Designing a minibinder against a Listeria HTH marR-type domain-containing protein

The starting design is a 74-residue minibinder that rests its second and third helices on a mostly helical surface of the target, an HTH marR-type domain-containing protein from Listeria.

Target sequence: MPTLQQTGDIIKAIVSVNNALSQITKQHESELGVTFHQLAIINTIQFHQGGTLKQVIDQLSLSKSTASTQVDQLVTKGYIKREFSKKDRRETRLTLTTKGIELAQQSIEILPFYQTTQEQLATQSPATIEAITETLTQVLTQLQHLKGAKK

Starting design: SESLEEKAKRLFEKIYRKLLKNGFKEYAEVMRRAFERKVEKNKNKSPEERGKILARLARPMAIYAELLLKSKKQ

Backbone model:
């Protein structure tokens, strides 16, 4: 059974890591041409090999209005295009353009996220890394469930 | 033994081939062009400097590629 302090510490760490990622992205914003949220949308679409506005909302815990506005901006900038879904003709799908794929690649060159995380995890056992990943995934799943339970 | 530069190039080639095999051709070609530009830009640097530069690119590329490959299995 975790102590209340241990629970509080992990919550603070999660918030702090997210804020740090946002600030690092902001420091490179002029070079990247997109914000932290816009980059997150691009990566979400990339990892789903296309996507829907609903998937963006759910994965990133954005409001519908914010997600719609950010997707529209990315379409206007030429990073995302809208396509008709072959599986559900009423569903509009979002895919990356070549410019969007290039931006995703550029971000991994410019931002230190992947290399820094790899270096920090190198001191941890595989079992510890798996436990961290599983715990964070379970917390995320529950938070997404709570968000979906609200209107 | 294998230099850091050689390790970086081998890692890149492995991931490039995996992406092609698994239907990520467009991303794989974007990644290849970026890696080749980095190789060319740094060709006149010392072997040690080239190795560090290429590894700093190839390792994140490999991590991102593994995330892409995992997404297809789902």
């Amino acid at each position: 059974m975790p102590t209340l302090q241990q629970t509080g510490d992990i919550i603070k760490a999660i918030v702090s890591v997210n804020n740090a990622l946002s600030q690092i992205t902001k420091q490179h914003e002029s070079e990247l041409g997109v914000t932290f949220h816009q980059l997150a949308i691009i990566n979400t679409i990339q990892f789903h090999q296309g996507g829907t506005l609903k998937q963006v909302i759910d994965q990133l815990s954005l409001s519908k209005s914010t997600a719609s506005t950010q997707v529209d901006q990315l379409v206007t900038k030429g990073y995302i295009k809208r396509e008709f879904s072959k599986k559900d003709r009423r569903e509009t799908r979002l895919t990356l353009t070549t410019k969007g794929i290039e931006l995703a690649q550029q971000s991994i060159e410019i931002l230190p996220f992947y290399q820094t995380t790899q270096e920090q995890l190198a001191t941890q056992s595989p079992a510890t890394i798996e436990a961290i990943t599983e715990t964070l995934t379970q917390v995320l799943t529950q938070l997404q469930h709570l968000k979906g339970a609200k209107k | 033994s294998e230099s850091l530069e050689e390790k970086a190039k081998r890692l890149f080639e492995k991931i490039y081939r995996k992406l092609l095999k698994n239907g990520f051709k467009e991303y794989a070609e974007v990644m290849r062009r970026a890696f080749e530009r980095k190789v060319e830009k740094n060709k006149n640097k010392s072997p040690e400097e080239r190795g560090k530069i290429l590894a700093r690119l190839a390792r994140p590329m490999a991590i991102y590629a593994e995330l892409l490959l995992k997404s297809k299995k789902q």

Binder helix 2 lies along the target's Ile101, Glu102 and Gln105. On helix 3, the binder's Leu57 touches target Glu109, its Tyr64 reaches target Asn43, Gln46, Phe47, Ile108 and Tyr114, and its Leu67 and Leu68 meet target Phe47. All structures and outcomes here are model predictions, untested by experiment. Each candidate edits the binder and is compared with the working design, the best so far.

Candidate 1. E26R+M31P is predicted to bind much more weakly. Binder Glu26 hydrogen-bonds to target Thr98 and leans on Ile101, while binder Met31 only grazes target Gln105. The edited binder has no reliable placement. Proline may disrupt helix 2, but the charge reversal could also contribute.

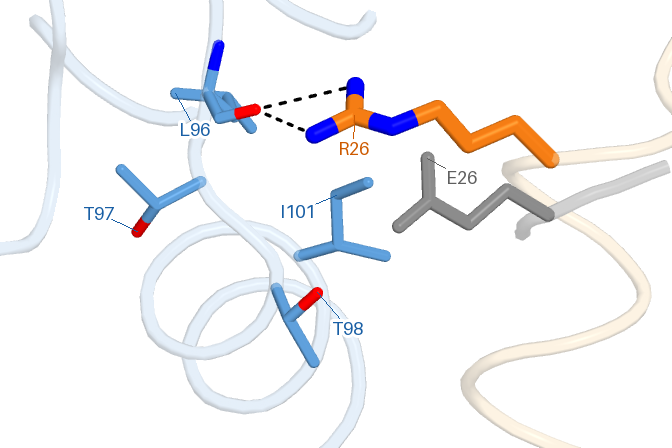
E26R near target Thr98 and Ile101, with the old side chain gray, the new one orange and target residues blue. In every panel, a dashed line is a polar contact in that particular model; the description keeps to bonds found in a majority of the models.

Candidate 2. With V30T+L68I, predicted affinity is about the same. Binder Thr30 keeps valine's contacts with target Ile101 and Glu102 but loses Gln105, and binder Ile68 still covers target Gln46 and Phe47. Similar sizes probably make these swaps tolerable. The starting design stays.

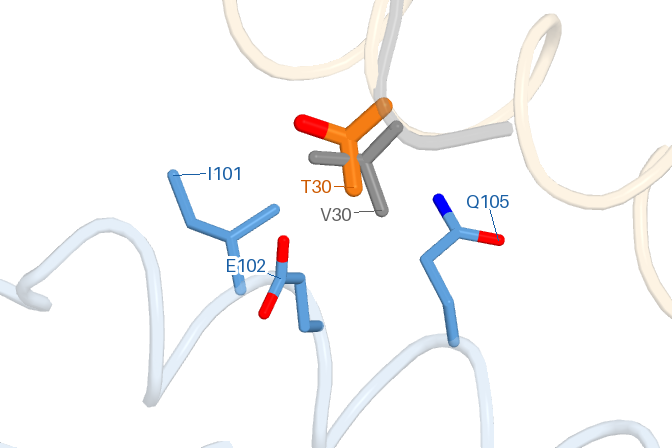
V30T beside target Ile101, Glu102 and Gln105.

Candidate 3. V30A+A34R is predicted to bind about as well as the working design. Binder Ala30 only brushes the target, while binder Arg34 adds contact with target Gln106 and a salt bridge to Glu109. Gain and loss may cancel, and neither edit is kept.

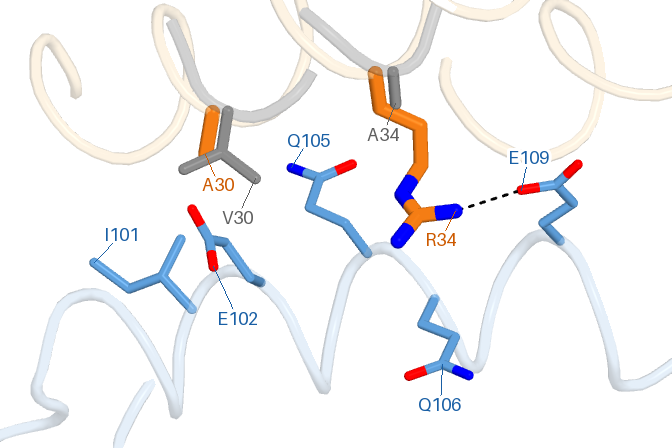
A34R and V30A facing target Ile101, Gln105, Gln106 and Glu109.

Candidate 4. Y27Q+L57R is predicted to bind more tightly. Like the tyrosine, binder Gln27 rests on target Ile101, but the hydrogen bond to target Gln105 now comes from its backbone. On helix 3, Arg57 turns a leucine contact with target Glu109 into a salt bridge, plausibly a better match for an acid. Binder Met31 also gains a backbone hydrogen bond to target Gln105, and binder Arg37 pairs with target Glu102. The credit cannot be divided, and both edits enter the working design.

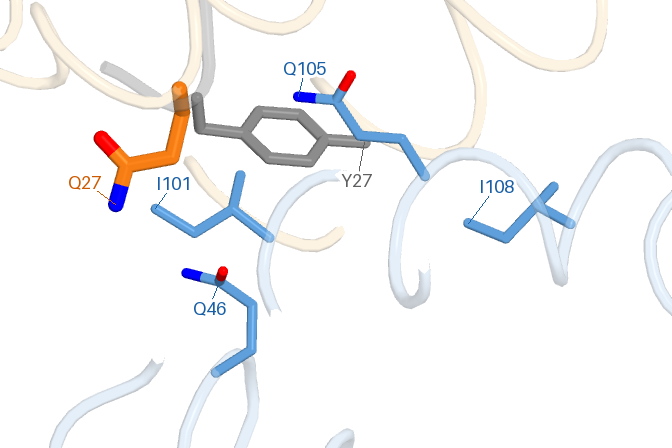
Y27Q near target Gln46, Ile101 and Gln105.

Candidate 5. Q27L+Y64H is expected to be a much weaker binder. Binder Tyr64 now hydrogen-bonds to target Gln46 and lies against Phe47, Ala104, Gln105 and Ile108. Histidine manages only Ile108 and a hydrogen bond to Gln105, suggesting that it underfills the site. Binder Leu27 also loses the backbone bond to target Gln105.

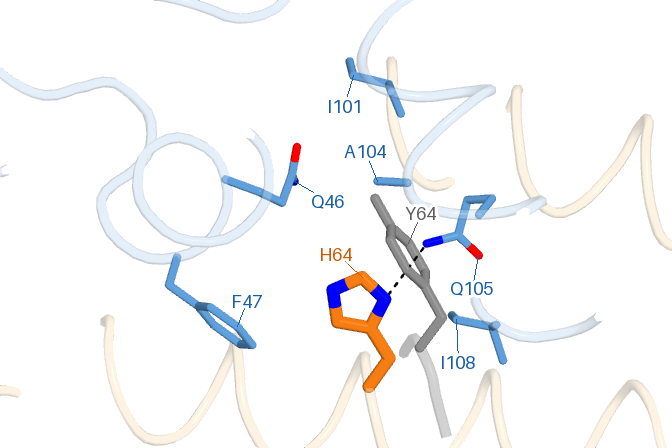
Y64H among target Gln46, Phe47, Ala104, Gln105 and Ile108.

Candidate 6. M31A+L68V leaves predicted affinity essentially unchanged. Binder Ala31 gives up methionine's packing on target Gln105 but retains the backbone hydrogen bond, and binder Val68 still reaches target Gln46 and Phe47. The extra bulk seems dispensable, though the pair is not adopted.

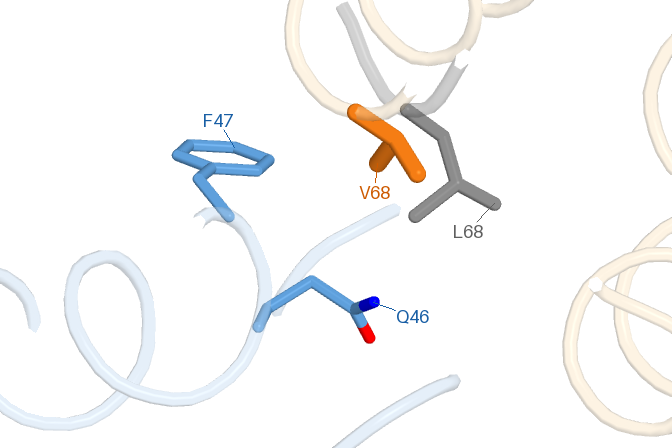
L68V against target Gln46 and Phe47.

Candidate 7. For K18E+M31A, predicted affinity is higher. Binder Ala31 behaves as it does in candidate 6, and position 18, on helix 1, makes no lasting target contact as either lysine or glutamate. The contacts do not explain the gain. Both edits are carried forward.

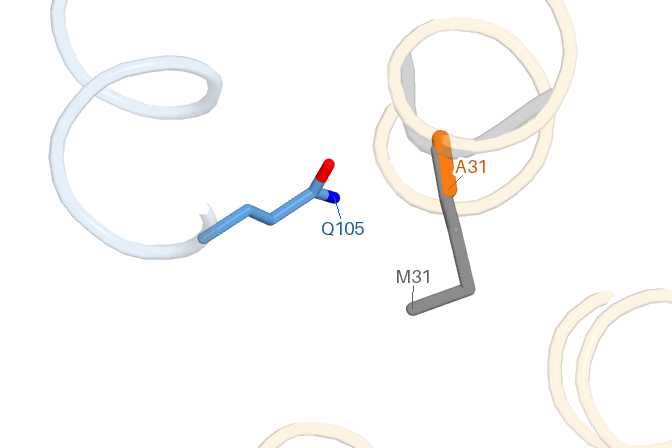
M31A beside target Gln105.

Candidate 8. Q27F+R56M is predicted to bind worse. Binder Phe27 adds packing against target Gln46 and Gln105, while binder Met56 loses arginine's faint contact with target Glu109. The salt bridge from binder Arg37 to target Glu102 also disappears. The larger ring may shift the helices unfavorably, although the lost charge could matter too.

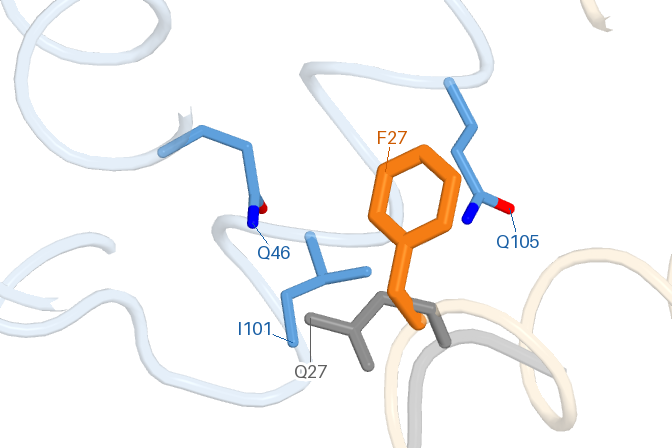
Q27F near target Gln46, Ile101 and Gln105.

Candidate 9. Predicted affinity decreases with A31S+Q74L. Binder Ser31 keeps the backbone hydrogen bond to target Gln105, but at the binder's tail Leu74 loses the one to target Gln49. Serine also favors helices less than alanine does, so either edit could be responsible.

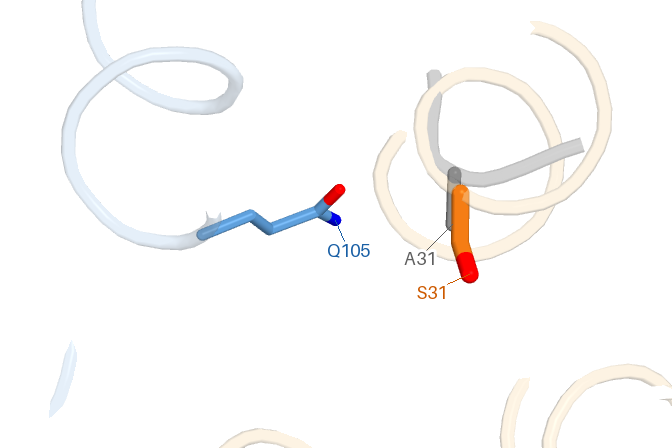
A31S beside target Gln105.

Candidate 10. V30Y+M61H is predicted to bind far worse. Binder Val30 normally sits against target Ile101 and Glu102, and binder Met61 against target Gln105. With rings at both positions, the model finds no dependable arrangement. Crowding is a possible cause.

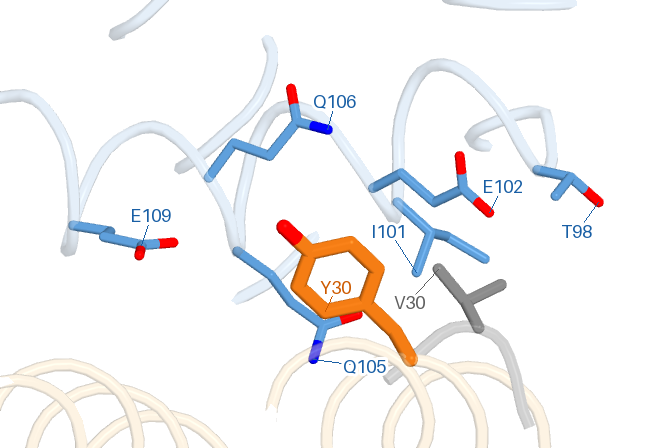
V30Y near target Ile101, Glu102 and Gln105.

Candidate 11. E26Q+M61Y is expected to be a weaker binder. Binder Gln26 preserves glutamate's contacts with target Thr98 and Ile101, and binder Tyr61 touches target Gln105 as methionine does. The contacts offer no clear reason, though a ring at 61 again accompanies a loss.

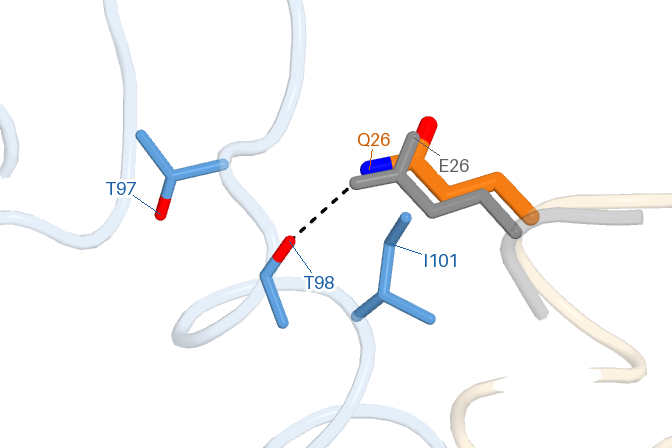
E26Q beside target Thr98 and Ile101.

Candidate 12. With L68H+S71E, predicted affinity is lower. Binder His68 keeps leucine's contacts and adds a hydrogen bond to target Gln46, while binder Glu71 leaves target Phe47 for Gln49. More polar groups may suit the surroundings of that phenyl ring poorly.

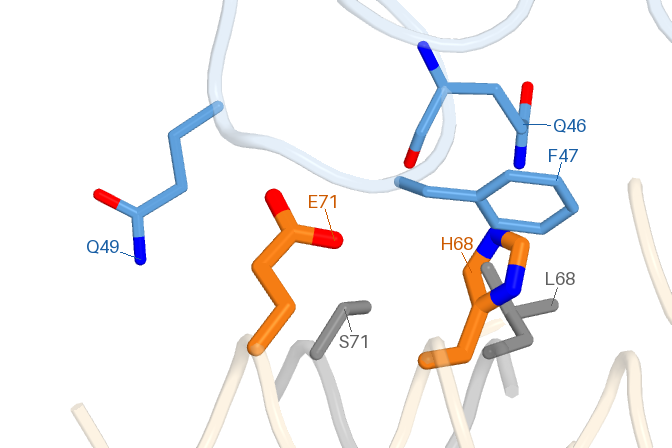
S71E and L68H around target Gln46, Phe47 and Gln49.

Candidate 13. P60V+L68Y makes no clear difference to predicted affinity. Binder Val60 meets target Ile108 and Glu109 as proline does, and binder Tyr68 holds target Gln46 while losing Phe47. Both positions appear fairly tolerant, and the working design stands.

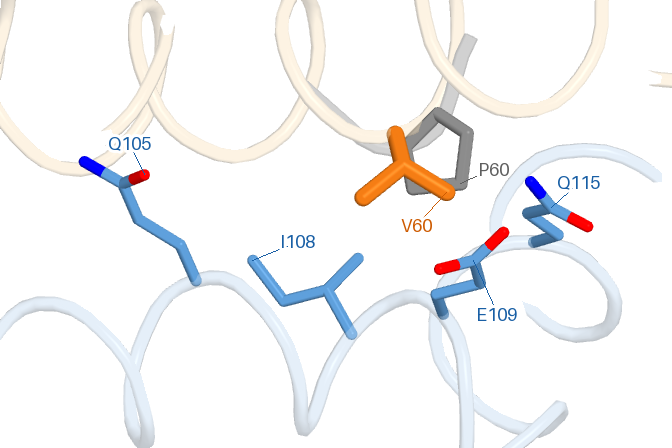
P60V facing target Ile108 and Glu109.

Candidate 14. Y64I+L67I is predicted to bind more weakly. Binder Ile64 still touches target Gln105 and Ile108, but loses tyrosine's hydrogen bonds and its reach to Gln46, Phe47 and Ala104. Binder Ile67 keeps leucine's contact with target Phe47, making position 64 the likelier cause.

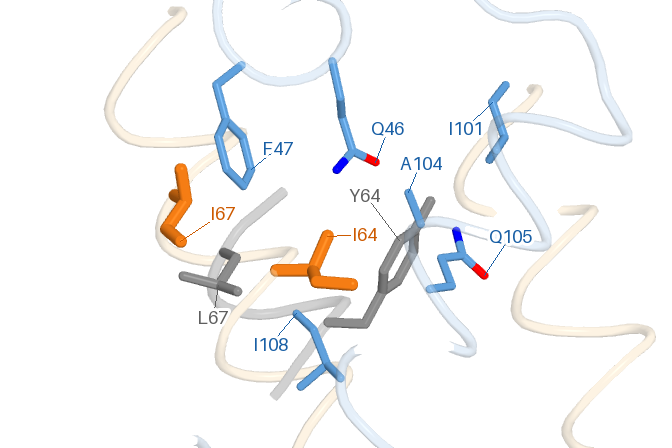
Y64I and L67I near target Gln46, Phe47, Gln105 and Ile108.

Candidate 15. R56N+Q74N is expected to be about as strong a binder as the working design, which stays. Binder position 56 only skims target Glu109 either way. Binder Asn74 loses the backbone hydrogen bond to target Gln49, so that loss alone probably does not explain candidate 9.

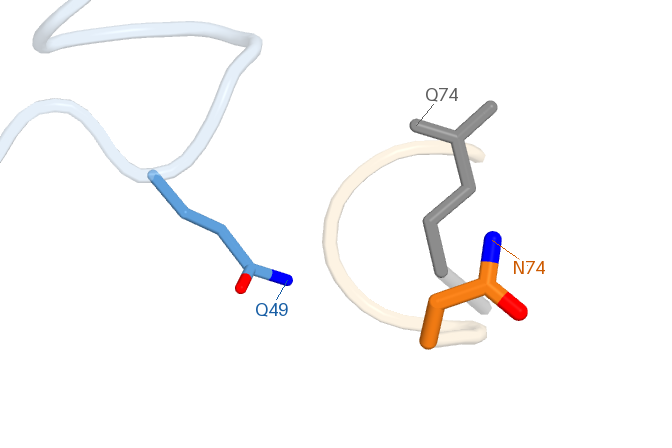
Q74N near target Gln49.

Candidate 16. Predicted affinity decreases sharply with R57K+Y64K. Binder Lys57 preserves the salt bridge to target Glu109. Binder Lys64 still touches target Phe47 and Ile108, but its hydrogen bonds move from Gln46 and Gln105 to Asn43 and the backbone of Ala104. Binder residues 27 and 31 lose their bonds to target Gln105. A flexible, charged chain seems a poor substitute for the ring.

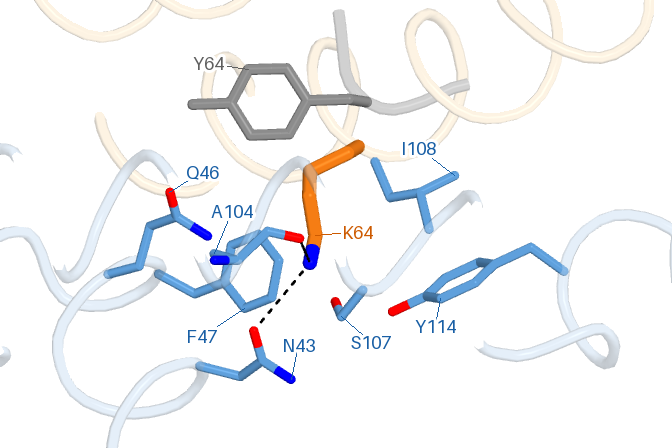
Y64K among target Asn43, Gln46, Phe47, Ala104 and Ile108.

Candidate 17. P60S+L67W is predicted to bind better. Binder Leu67 touches just target Phe47, whereas tryptophan spans Phe47, His48, Ile108 and Tyr114, a largely aromatic and nonpolar patch suited to its broad ring. Binder Ser60 keeps proline's contacts and may relax helix 3, where Arg56 now hydrogen-bonds to the backbone of target Glu109. Neither edit is tested alone, and both join the working design.

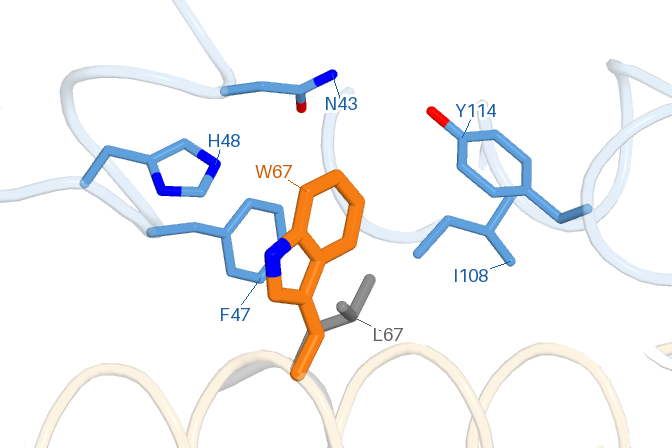
L67W among target Phe47, His48, Ile108 and Tyr114.

Candidate 18. A31S+R57Y is expected to be a weaker binder. Binder Tyr57 still lies against target Glu109 but cannot form arginine's salt bridge, a plausible cost. Binder Ser31 keeps its backbone bond to target Gln105, yet it also appears in candidate 9 and may share the blame.

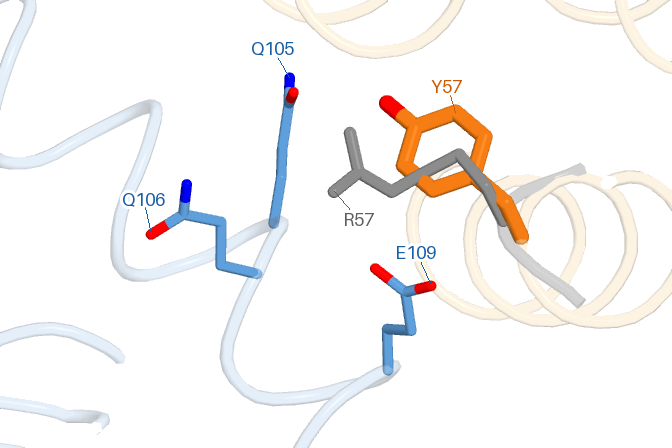
R57Y near target Gln105, Gln106 and Glu109.

Candidate 19. For Y64L+S71G, predicted affinity is far lower. Binder Leu64 loses tyrosine's hold on target Gln46, Phe47 and Ala104, and binder Gly71 all but loses serine's contact with target Phe47. Binder Trp67 also slips off target His48 and Ile108, suggesting that these neighbors support one another.

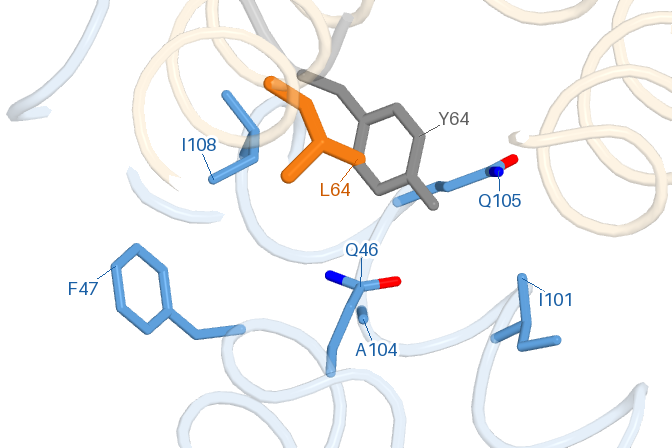
Y64L among target Gln46, Phe47, Ala104, Gln105 and Ile108.

The best design overall is candidate 17, carrying K18E+Y27Q+M31A+L57R+P60S+L67W. It is predicted to bind much more tightly than the start, with a confidently modelled interface.

Final design: SESLEEKAKRLFEKIYRELLKNGFKEQAEVARRAFERKVEKNKNKSPEERGKILARRARSMAIYAEWLLKSKKQ

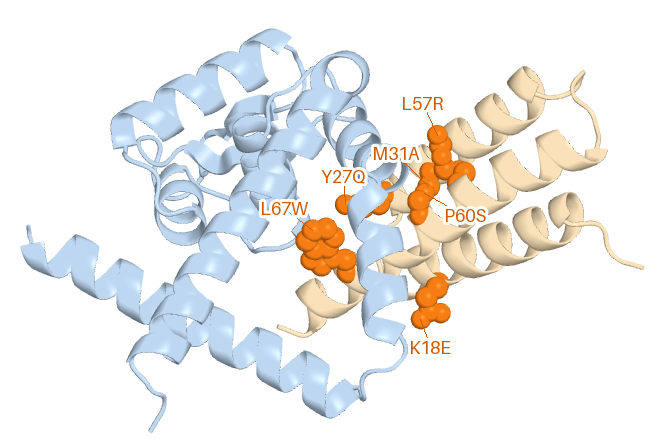
The whole final complex, with the target pale blue, the binder pale orange and side chains that differ from the start as orange spheres.

The predictions favor an aromatic center on binder helix 3. Tyrosine at 64 packs against target Phe47, Ala104, Gln105 and Ile108 while hydrogen-bonding to Gln46, and every candidate replacing it has lower predicted affinity. Tryptophan at 67 extends that center toward target His48 and Tyr114. Around it, the predictions favor positive charge facing the target's acids, with binder Arg57 and Lys38 at Glu109 and Arg37 at Glu102. On binder helix 2, glutamine at 27 and alanine at 31 accompany backbone hydrogen bonds to target Gln105, while a modest side chain at 30 covers target Ile101.

Binder positions 60 and 68 accept some variety. With the caution that all edits come in pairs, the predictions argue against replacing Tyr64, removing the charge at 57, placing rings at 30 or 61, putting proline or serine at 31, and exchanging Ser71 for glutamate or glycine.